# Shaping an antibody interface on an SMI1/KNR4 family protein

The target was an SMI1/KNR4 family protein from Streptomycetaceae, and the sequence used here may represent a single domain of it. The binding site combined helical surfaces, several loops and a small piece of strand.

Target sequence: MIHSKESVAAELDRVRQRPPADSAPPVLAAFTVKVADGESEAYAQRVRHVLSAVLHLARTAEFDDEDLPADEFPDWFTAISTRDGEARQEFSRDGRTAYLDRSGGNPWSLQNWIYRFDPDDDSRGWEFWDIVPVGPSRVHIWVDSWGESFFGSLELLWLLYTAGAAHVEGPEVRKASVWASEVHGR

The binder was an antibody Fv, made of a heavy variable domain (VH) and a light variable domain (VL). Residues are numbered sequentially along each chain, without an antibody numbering scheme.

Starting design: VH: QVHLVQSGAEVKEPGSSVTVSCKASGGTDTRYFFSWVRQAPGQGLEWMGGILNFFPMSTSAQRFQGRVTFTADESTTTVYMDLSSLRSDDTAVYYCARDPVYIDPESQEYVFTGADSWGQGTLVTVSS VL: EIVMTQSPATLSLSSGERATLSCRASRSVGSGLAWYQQKPGQAPRLLIYDASKRATGFSARFAGSGSGTEFTLTISSLQSEDSAIYYCQQLSNNFPWTFGQGTKVEIK

Predicted structure:
């Protein structure tokens, strides 16, 4: 098992507060996002909101094949996360289309997406580290993949695209000092 | 019918690098995992790693980490293997092979079934 | 890393006999197992996928079976054109993928 209730609690802490540079593992994996509307700070907050909601469930819920409460998720994410997809925002409609076109993945239902965050499910090959706006339309998503460059991340891509990414590159394994430079150089 | 065509044979000095290309033609399917597999003279098959051609995620076997890089050019339907710091025991035939990939809608996982097409092989000889 | 062990190393039989090739995984691979045939001077050719499904172009004489850690390739009536080296490969959800060392099938 690569996840635990304890690691997910630490993951949630990182969503809420940027981790210190000296706490990082030796390497991290980076995704590079082009934000469609050029609002990279708003994009980052949409991503953090969804991650905070699901990681709270991952810490506290029993994953026993029953539907989990979804009331803490933003409406744009719950509406788009169905087979037919109901867009409440233009960015989520466009993002759903981009996800289907670029990732090769299938649409996610909300409950199937939430269940990927079960601490006992090794199909999620990453844990959140940081999200760093590096320009008005460019954001870096840093994850811990335990040094792997090929890992299960389709649930992450669903979030990144439906939150408003036009394009997602990566993952690319980088020294954690690269991440540390990005956050200190501001 | 899909054909994988690899670049031609190479003779290399120790410490140098080699790039082997693999171009897919004749197929309409666009979702593949391209493996690279080598075979030293008189030896078995050794999986080196591979790359998705539609989303640039790659992996390598541990013994090649730091020496091998896989890339894909979707516009030309070509994948590449770059192997650096060559030594005489890298002398082998290098194959590209493609594995059809789909994402299971229930599990949301990549599903691989086996390499249904292979390139002709590229002999790389590293002088001793 | 999952180690794939094939036995026997060489199988020497007469035409028409039944060949049984064994492949063992060091950990469960479910049904994520393929068999390849390789003739001298040629690239490998996919023979069996998903442990038991026969690839296009191979006779029903070829049958794969097994799951988990134990797999078998059977050739029910050996023909001269079946003389080759046979490799198993695990394709589990965890990289790296690995080949067995091969079983050489010879016709006496």
């Amino acid at each position: 098992m690569i996840h635990s209730k304890e690691s997910v609690a630490a993951e949630l802490d990182r969503v809420r507060q940027r981790p210190p540079a000296d706490s990082a593992p030796p390497v991290l994996a980076a995704f590079t996002v082009k934000v469609a509307d050029g609002e990279s700070e708003a994009y980052a907050q949409r991503v953090r909101h969804v991650l905070s909601a699901v990681l709270h469930l991952a810490r506290t819920a029993e994953f026993d094949d029953e539907d989990l409460p979804a009331d803490e998720f933003p409406d744009w994410f719950t509406a788009i996360s169905t087979r037919d997809g109901e867009a409440r925002q233009e960015f989520s409609r466009d993002g759903r289309t981009a996800y289907l076109d670029r990732s090769g993945g299938n649409p996610w239902s909300l409950q199937n997406w939430i269940y990927r965050f079960d601490p006992d499910d090794d199909s999620r090959g990453w844990e959140f580290w940081d999200i760093v706006p590096v320009g008005p339309s460019r954001v870096h998503i840093w994850v811990d993949s335990w040094g792997e460059s090929f890992f299960g991340s389709l649930e992450l891509l669903w979030l990144l695209y439906t939150a408003g990414a036009a394009h997602v590159e990566g993952p690319e394994v980088r020294k954690a000092s690269v991440w540390a430079s990005e956050v200190h150089g501001r | 019918q899909v054909h994988l065509v690899q670049s031609g044979a190479e003779v290399k000095e120790p410490g140098s690098s080699v790039t082997v290309s693999c171009k897919a033609s004749g197929g309409t399917d666009t979702r593949y995992f391209f493996s690279w597999v080598r075979q030293a003279p008189g030896q078995g098959l050794e999986w080196m790693g591979g790359i998705l051609n539609f989303f640039p995620m790659s992996t390598s076997a541990q013994r090649f980490q730091g020496r091998v890089t896989f890339t894909a050019d979707e516009s030309t339907t070509t994948v590449y293997m770059d192997l650096s710091s060559l030594r005489s025991d890298d002398t082998a035939v290098y194959y590209c092979a493609r594995d059809p990939v789909y994402i299971d809608p229930e599990s949301q996982e990549y599903v691989f079934t086996g390499a249904d097409s292979w390139g002709q092989g590229t002999l790389v000889t590293v002088s001793s | 890393e999952i180690v794939m062990t094939q036995s026997p190393a060489t199988l020497s039989l007469s035409s028409g006999e039944r060949a049984t090739l064994s492949c063992r995984a060091s950990r469960s691979v479910g049904s994520g197992l393929a068999w390849y045939q390789q003739k001298p001077g040629q690239a490998p050719r996919l023979l069996i996928y998903d442990a038991s499904k026969r690839a296009t172009g191979f006779s029903a004489r070829f049958a794969g079976s097994g799951s988990g850690t134990e797999f078998t390739l059977t050739i029910s009536s050996l023909q001269s054109e079946d003389s080759a080296i046979y490799y198993c490969q695990q394709l589990s959800n965890n990289f790296p993928w690995t080949f067995g060392q091969g079983t050489k099938v010879e016709i006496k």

Every structure and every verdict on binding below came from computation, and none from experiment. A script chose the mutations, and each candidate was built on the best design so far, the current lead, and compared with it.

In the starting model, target Phe150 was surrounded by VH Phe33, Leu52, Met57 and Thr59, together with VL Phe95. VH Phe55, in CDR-H2, lay against target Leu157, Gly170 and Pro171. CDR-H3 formed hydrogen bonds with target Asn106, Pro107, Arg116 and Ser123, while VH Arg31 reached from CDR-H1 to target Gly104.

## The heavy-chain loops

The first candidate, VH R31W+E109D+F112G, was predicted to be strongly deleterious. VH Arg31 had been hydrogen bonded to the backbone of target Gly104, VH Glu109 had bonded to target Ser123, and VH Phe112 had grazed target Phe150. The mutant could not be placed reliably on the target, so there were no new contacts to inspect. Tryptophan is bulkier and less flexible than arginine, aspartate has a shorter reach than glutamate, and glycine can loosen a loop. Any of these could have contributed.

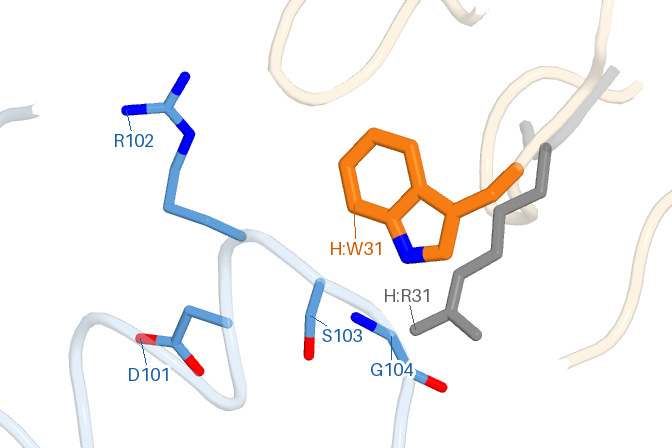
VH R31W near target Asp101, Arg102, Ser103 and Gly104, with the old side chain in gray, the new one in orange and target residues in blue. Dashes in these pictures mark polar contacts in a single prediction; only those that persist from model to model count as bonds in the text.

VH F33M+S107V+F112W also came out as strongly deleterious in the prediction. VH Phe33 had rested against target Phe150, whereas methionine only brushed it. VH Val107 kept the backbone hydrogen bond to target Arg116, and VH Trp112 stayed as marginal to Phe150 as phenylalanine had been. Elsewhere, VH Ile103 lost its hydrogen bond to target Asn106 and its contact with Gly104, and VH Phe55 left target Gly170, although VH Tyr110 gained target Leu154. Poorer cover of Phe150 and a shifted CDR-H3 were plausible causes, but the three mutations could not be separated.

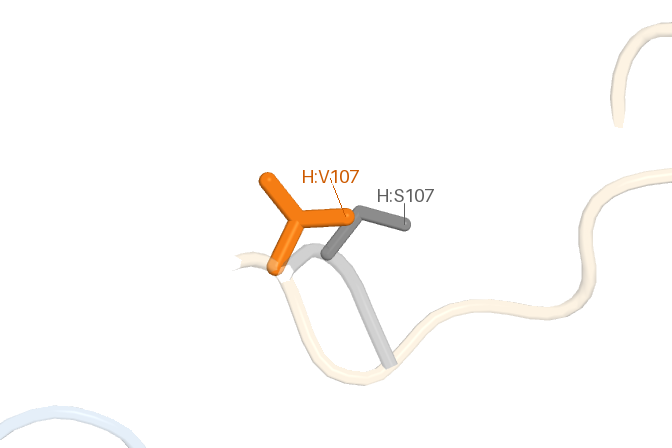
VH S107V, with no target residue close enough to be drawn.

On its own, VH Q108V was predicted to be strongly deleterious. The glutamine had bonded to the backbone of target Pro107, leaned on target Trp108 and used its own backbone to bond with target Arg116. With valine, the model no longer settled on a trustworthy binding arrangement. A short, branched hydrocarbon has neither the reach nor the amide of glutamine, which suggested that CDR-H3 relied on this side chain as an anchor.

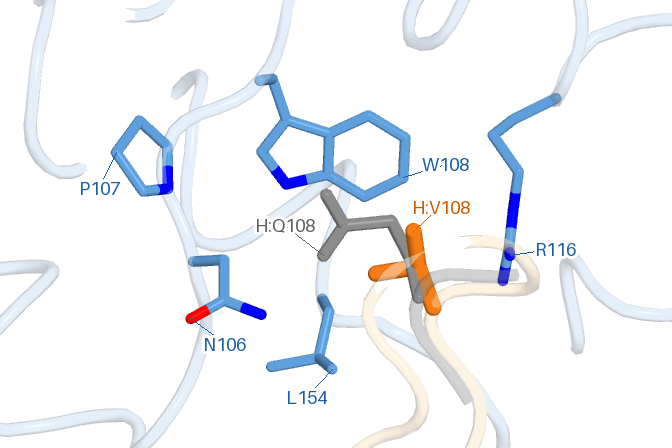
VH Q108V beside target Asn106, Pro107, Trp108, Arg116 and Leu154.

For VH L52V+S58T+Y110R, the predicted effect was again strongly deleterious. VH Leu52 had touched target Phe150, the backbone of VH Ser58 had bonded to target Ser149, and VH Tyr110 had sat at the edge of target Phe150 and Leu154. No dependable complex emerged. Shortening the leucine and bringing a charge to a hydrophobic patch were both possible liabilities, though neither was tested alone.

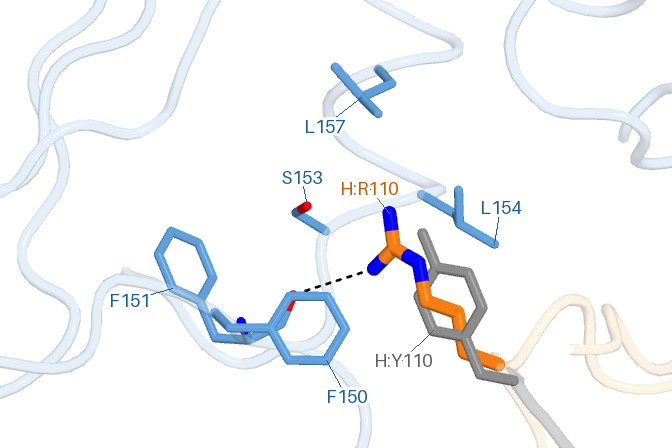
VH Y110R with target Phe150, Phe151, Ser153, Leu154 and Leu157.

## The light chain and the surroundings of target Phe150

VL G32A was predicted to be neutral. Neither glycine nor alanine at this CDR-L1 position made a lasting contact with the target, so the added methyl group apparently had little to gain or disturb. The starting design remained the current lead.

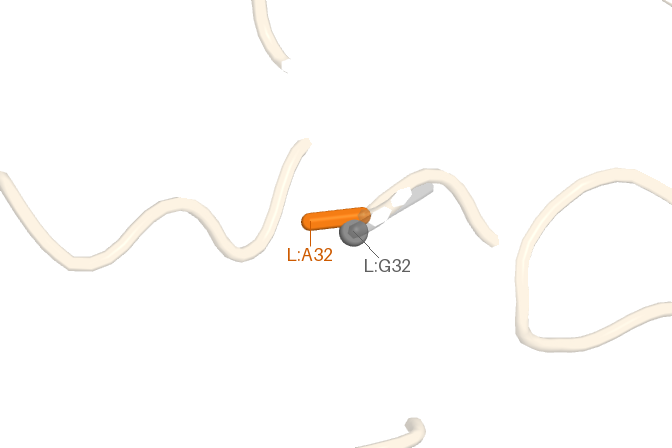
VL G32A, which has no target residue near enough to show.

The larger change VH L52Y likewise had a neutral predicted effect and was not kept. Tyrosine lay against target Phe150 just as leucine had. VH Phe54 gained contact with target Arg102 and VH Tyr110 with target Leu154, while VH Phe55 lost target Gly170 and VH Ile103 lost target Gly104. The position seemed to have room for a ring, with gains and losses roughly cancelling.

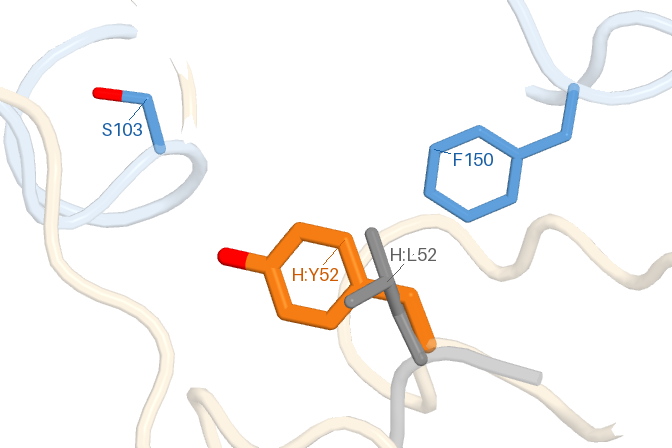
VH L52Y next to target Ser103 and Phe150.

VL F95V, in CDR-L3, was predicted to be deleterious. The phenylalanine had pressed against target Phe150, but valine merely skimmed target Glu148. VL Trp97 moved into contact with Phe150 and VH Tyr110 with target Leu154, while VH Ile103 lost its bond to target Asn106 and VH Arg31 its packing against target Gly104. Valine was probably too small to replace the ring, and the neighbours did not make up for it.

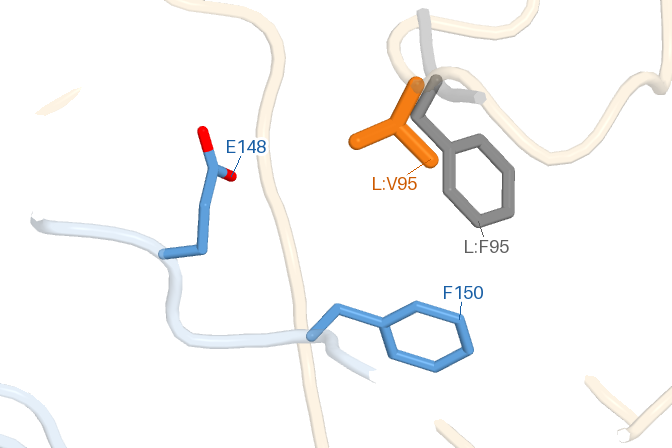
VL F95V with target Glu148 and Phe150.

A conservative swap at the same position, VL F95Y, was also deleterious in the model. Tyrosine preserved the contact with target Phe150, and VH Glu109 and Tyr110 added contacts with target Ser123 and Leu154, respectively. The contacts therefore did not explain the result. The extra hydroxyl may have been awkward to accommodate, and phenylalanine stayed.

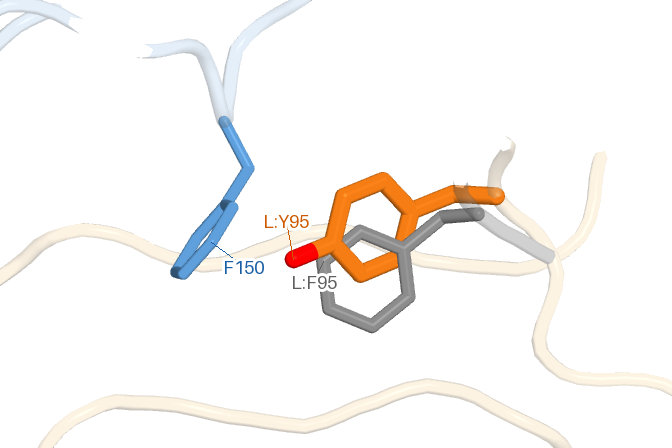
VL F95Y beside target Phe150.

## CDR-H2 and CDR-H3 along the target helices

VH F54M was predicted to be beneficial. Phenylalanine had only skirted target Arg102, Ser103 and Gly104. Methionine settled against Ser103, and its backbone formed a hydrogen bond with Arg102. VH Phe55 traded its packing against target Gly170 for a bond between their backbones, VH Ile103 shifted from target Gly104 to Ser103, and VH Tyr110 engaged target Leu154. A slimmer, more flexible side chain may have let CDR-H2 sit closer to the end of this helix. The candidate became the current lead.

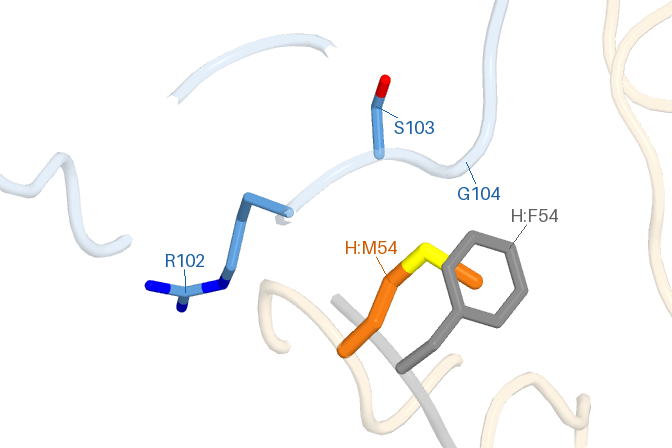
VH F54M alongside target Arg102, Ser103 and Gly104.

Built on that lead, VH Y110V had a deleterious predicted effect. Valine still touched target Leu154, as tyrosine had, and CDR-H2 even picked up contacts with target Arg102 and Pro171. No lost contact accounted for the decline. One possibility was that the large ring filled space or braced CDR-H3 in a way that valine could not.

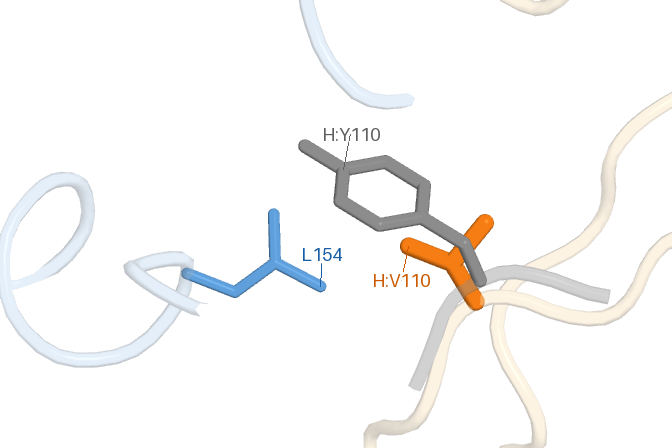
VH Y110V against target Leu154.

The prediction for VH E109N was neutral. Glutamate had bonded to target Ser123, and asparagine bonded to target Arg116 instead. With one polar partner exchanged for another, the negative charge appeared dispensable here. The current lead kept Glu109.

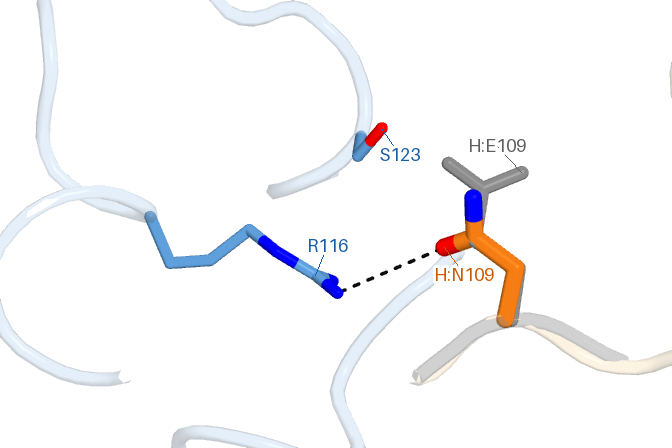
VH E109N with target Arg116 and Ser123.

VH Y110G was predicted to be strongly deleterious. Tyrosine had covered target Leu154, and without a side chain at this position the complex could not be modelled with confidence. Glycine removes hydrophobic surface and also frees the backbone. The order of tyrosine, then valine, then glycine was consistent with a need for bulk at this point in CDR-H3.

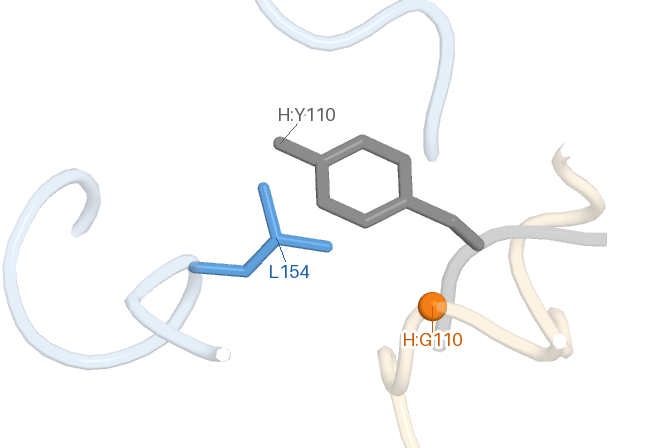
VH Y110G near target Leu154.

VH M57Q was beneficial according to the prediction. Glutamine retained methionine's contacts with target Phe150 and Pro171 and added a hydrogen bond to the backbone of target Phe151. The two side chains are similar in length, so the amide probably supplied a polar partner at little cost in fit.

The rest of the loop adjusted too. The backbone of VH Asn53 bonded to target Arg102, and VH Phe55 gave up its bond to target Gly170 while gaining target Tyr99 and Leu154. In CDR-H3, VH Ile103 lost a contact with target Gly105. This candidate, carrying F54M and M57Q, took over as the current lead.

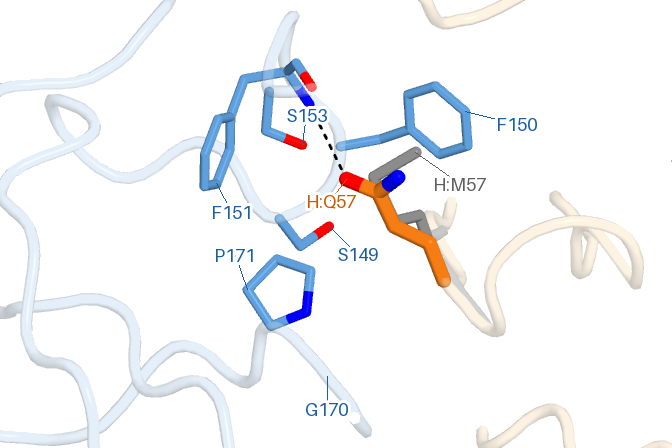
VH M57Q among target Ser149, Phe150, Phe151, Ser153, Gly170 and Pro171.

For VH F55G, the model predicted a strongly deleterious effect. The ring had nestled among target Tyr99, Arg102, Ser103, Leu154, Leu157 and Tyr161, and glycine kept only a faint touch on Arg102. VH Asn53 and Met54 both lost their backbone bonds to Arg102, and Met54 came away from Ser103. New contacts from VH Arg31 to target Ser103 and from VH Ile103 to target Gly105 did not compensate. Phe55 appeared both to fill a largely hydrophobic pocket and to hold its neighbours in position.

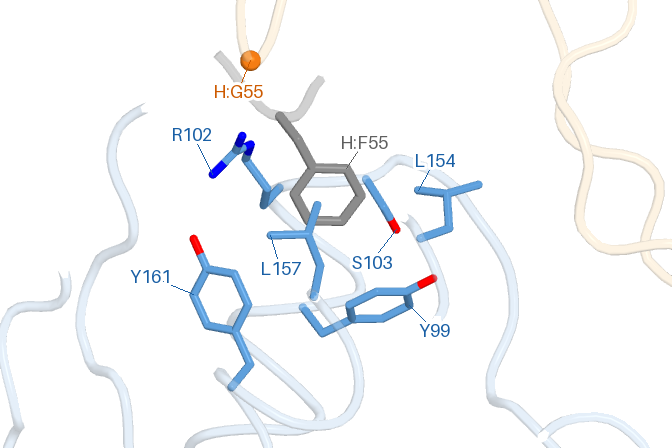
VH F55G amid target Tyr99, Arg102, Ser103, Leu154, Leu157 and Tyr161.

## Around target Arg102 and Arg116

VH R31L+N53F+D104G was predicted to be neutral overall and was not carried forward. In the current lead, VH Arg31 sat close to the like charge of target Arg102. Leucine removed that pairing but made only slight contact with target Arg102 and Ser103. VH Phe53 lost the backbone bond that asparagine had made to Arg102, and VH position 104 stayed at the fringe of target Asn106 as either aspartate or glycine. Relief of repulsion may have offset the lost bond, although the separate effects were unknown.

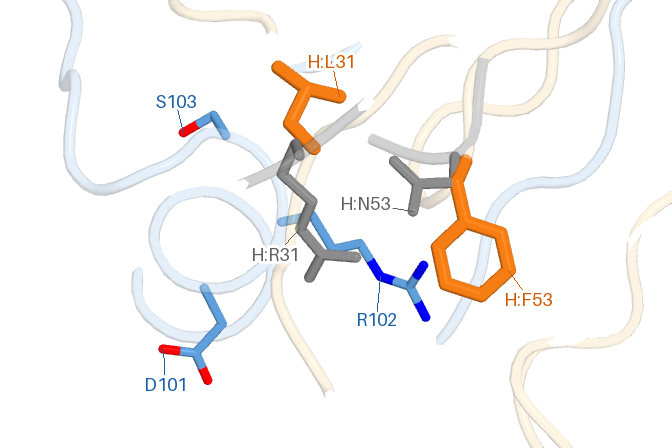
VH R31L and N53F near target Asp101, Arg102 and Ser103.

With VH T30I+Y32V+N53L, the predicted effect was beneficial. VH Thr30 had made no consistent contact, whereas isoleucine lay against target Arg102, whose side chain offers a hydrocarbon stretch beneath its charged tip. VH Leu53 preserved the backbone bond to Arg102, and VH position 32 had no stable target contact before or after. The Ile30 contact was the most visible gain, but no candidate isolated it. All three mutations entered the current lead together.

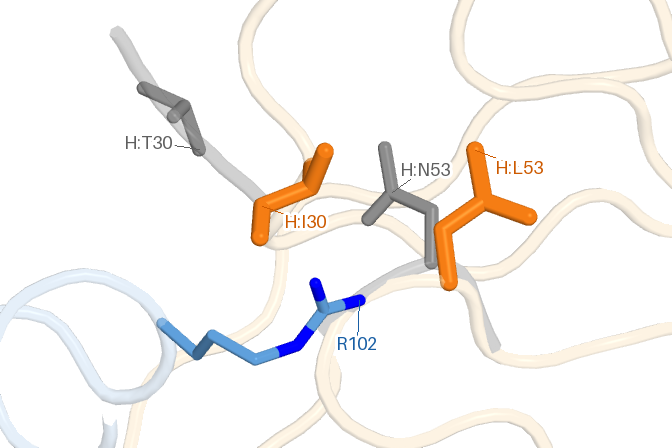
VH N53L and T30I around target Arg102.

VH S107A made no appreciable difference and was predicted to be neutral. The bond to target Arg116 came from the backbone, so alanine kept it, as valine had earlier. VH Glu109 lost its bond to target Ser123 with no evident overall penalty. The serine hydroxyl seemed to matter little, and the current lead was left unchanged.

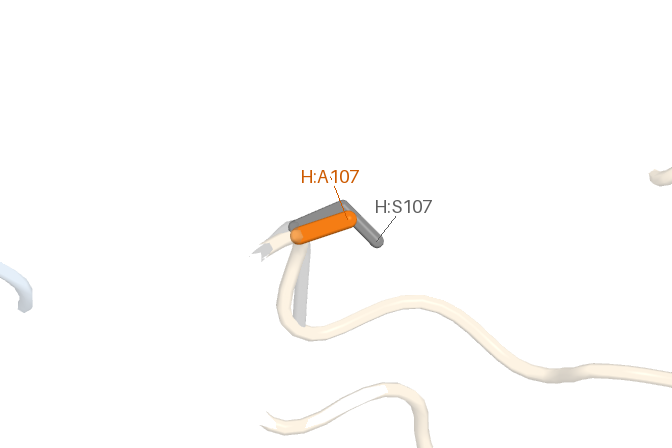
VH S107A, shown without target residues because none is close enough.

## The resulting complex

The best design carried VH T30I+Y32V+N53L+F54M+M57Q with an unchanged VL. Its predicted binding was far better than that of the starting design, and its interface was modelled with confidence. In that model, VH framework residue Glu74 formed a salt bridge with target Arg102, VH Arg31 bonded to the backbone of target Asp101, and the side chain of VH Gln108 bonded to target Asn106.

Final design: VH: QVHLVQSGAEVKEPGSSVTVSCKASGGTDIRVFFSWVRQAPGQGLEWMGGILLMFPQSTSAQRFQGRVTFTADESTTTVYMDLSSLRSDDTAVYYCARDPVYIDPESQEYVFTGADSWGQGTLVTVSS VL: EIVMTQSPATLSLSSGERATLSCRASRSVGSGLAWYQQKPGQAPRLLIYDASKRATGFSARFAGSGSGTEFTLTISSLQSEDSAIYYCQQLSNNFPWTFGQGTKVEIK

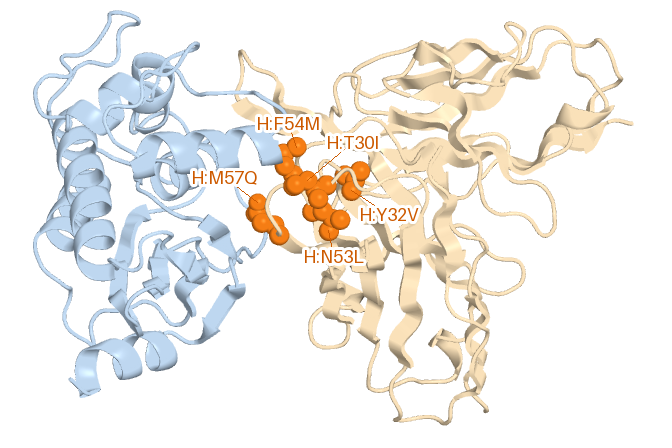
The whole final complex, with the target in pale blue, the binder in pale orange and side chains that differ from the start as orange spheres.

## What this target wants from a binder

The predictions favored large hydrophobic side chains at three places: phenylalanine at VH 55 in the pocket lined by target Tyr99, Leu154, Leu157 and Tyr161, tyrosine at VH 110 over target Phe150 and Leu154, and phenylalanine at VL 95 against Phe150. They also favored glutamine at VH 108 beside target Asn106 and Trp108, and at VH 57, where it reached the backbone of target Phe151.

Near target Arg102 and Ser103, flexible methionine was preferred to phenylalanine at VH 54, and Ile30, Val32 and Leu53 in VH were favored as a set. VH 52, 107 and 109 and VL 32 tolerated the single substitutions tried. The changes to avoid, on this computed evidence, were shrinking VH Phe55, VH Tyr110 or VL Phe95, adding a hydroxyl to VL Phe95, and replacing VH Gln108 with a short nonpolar residue such as valine.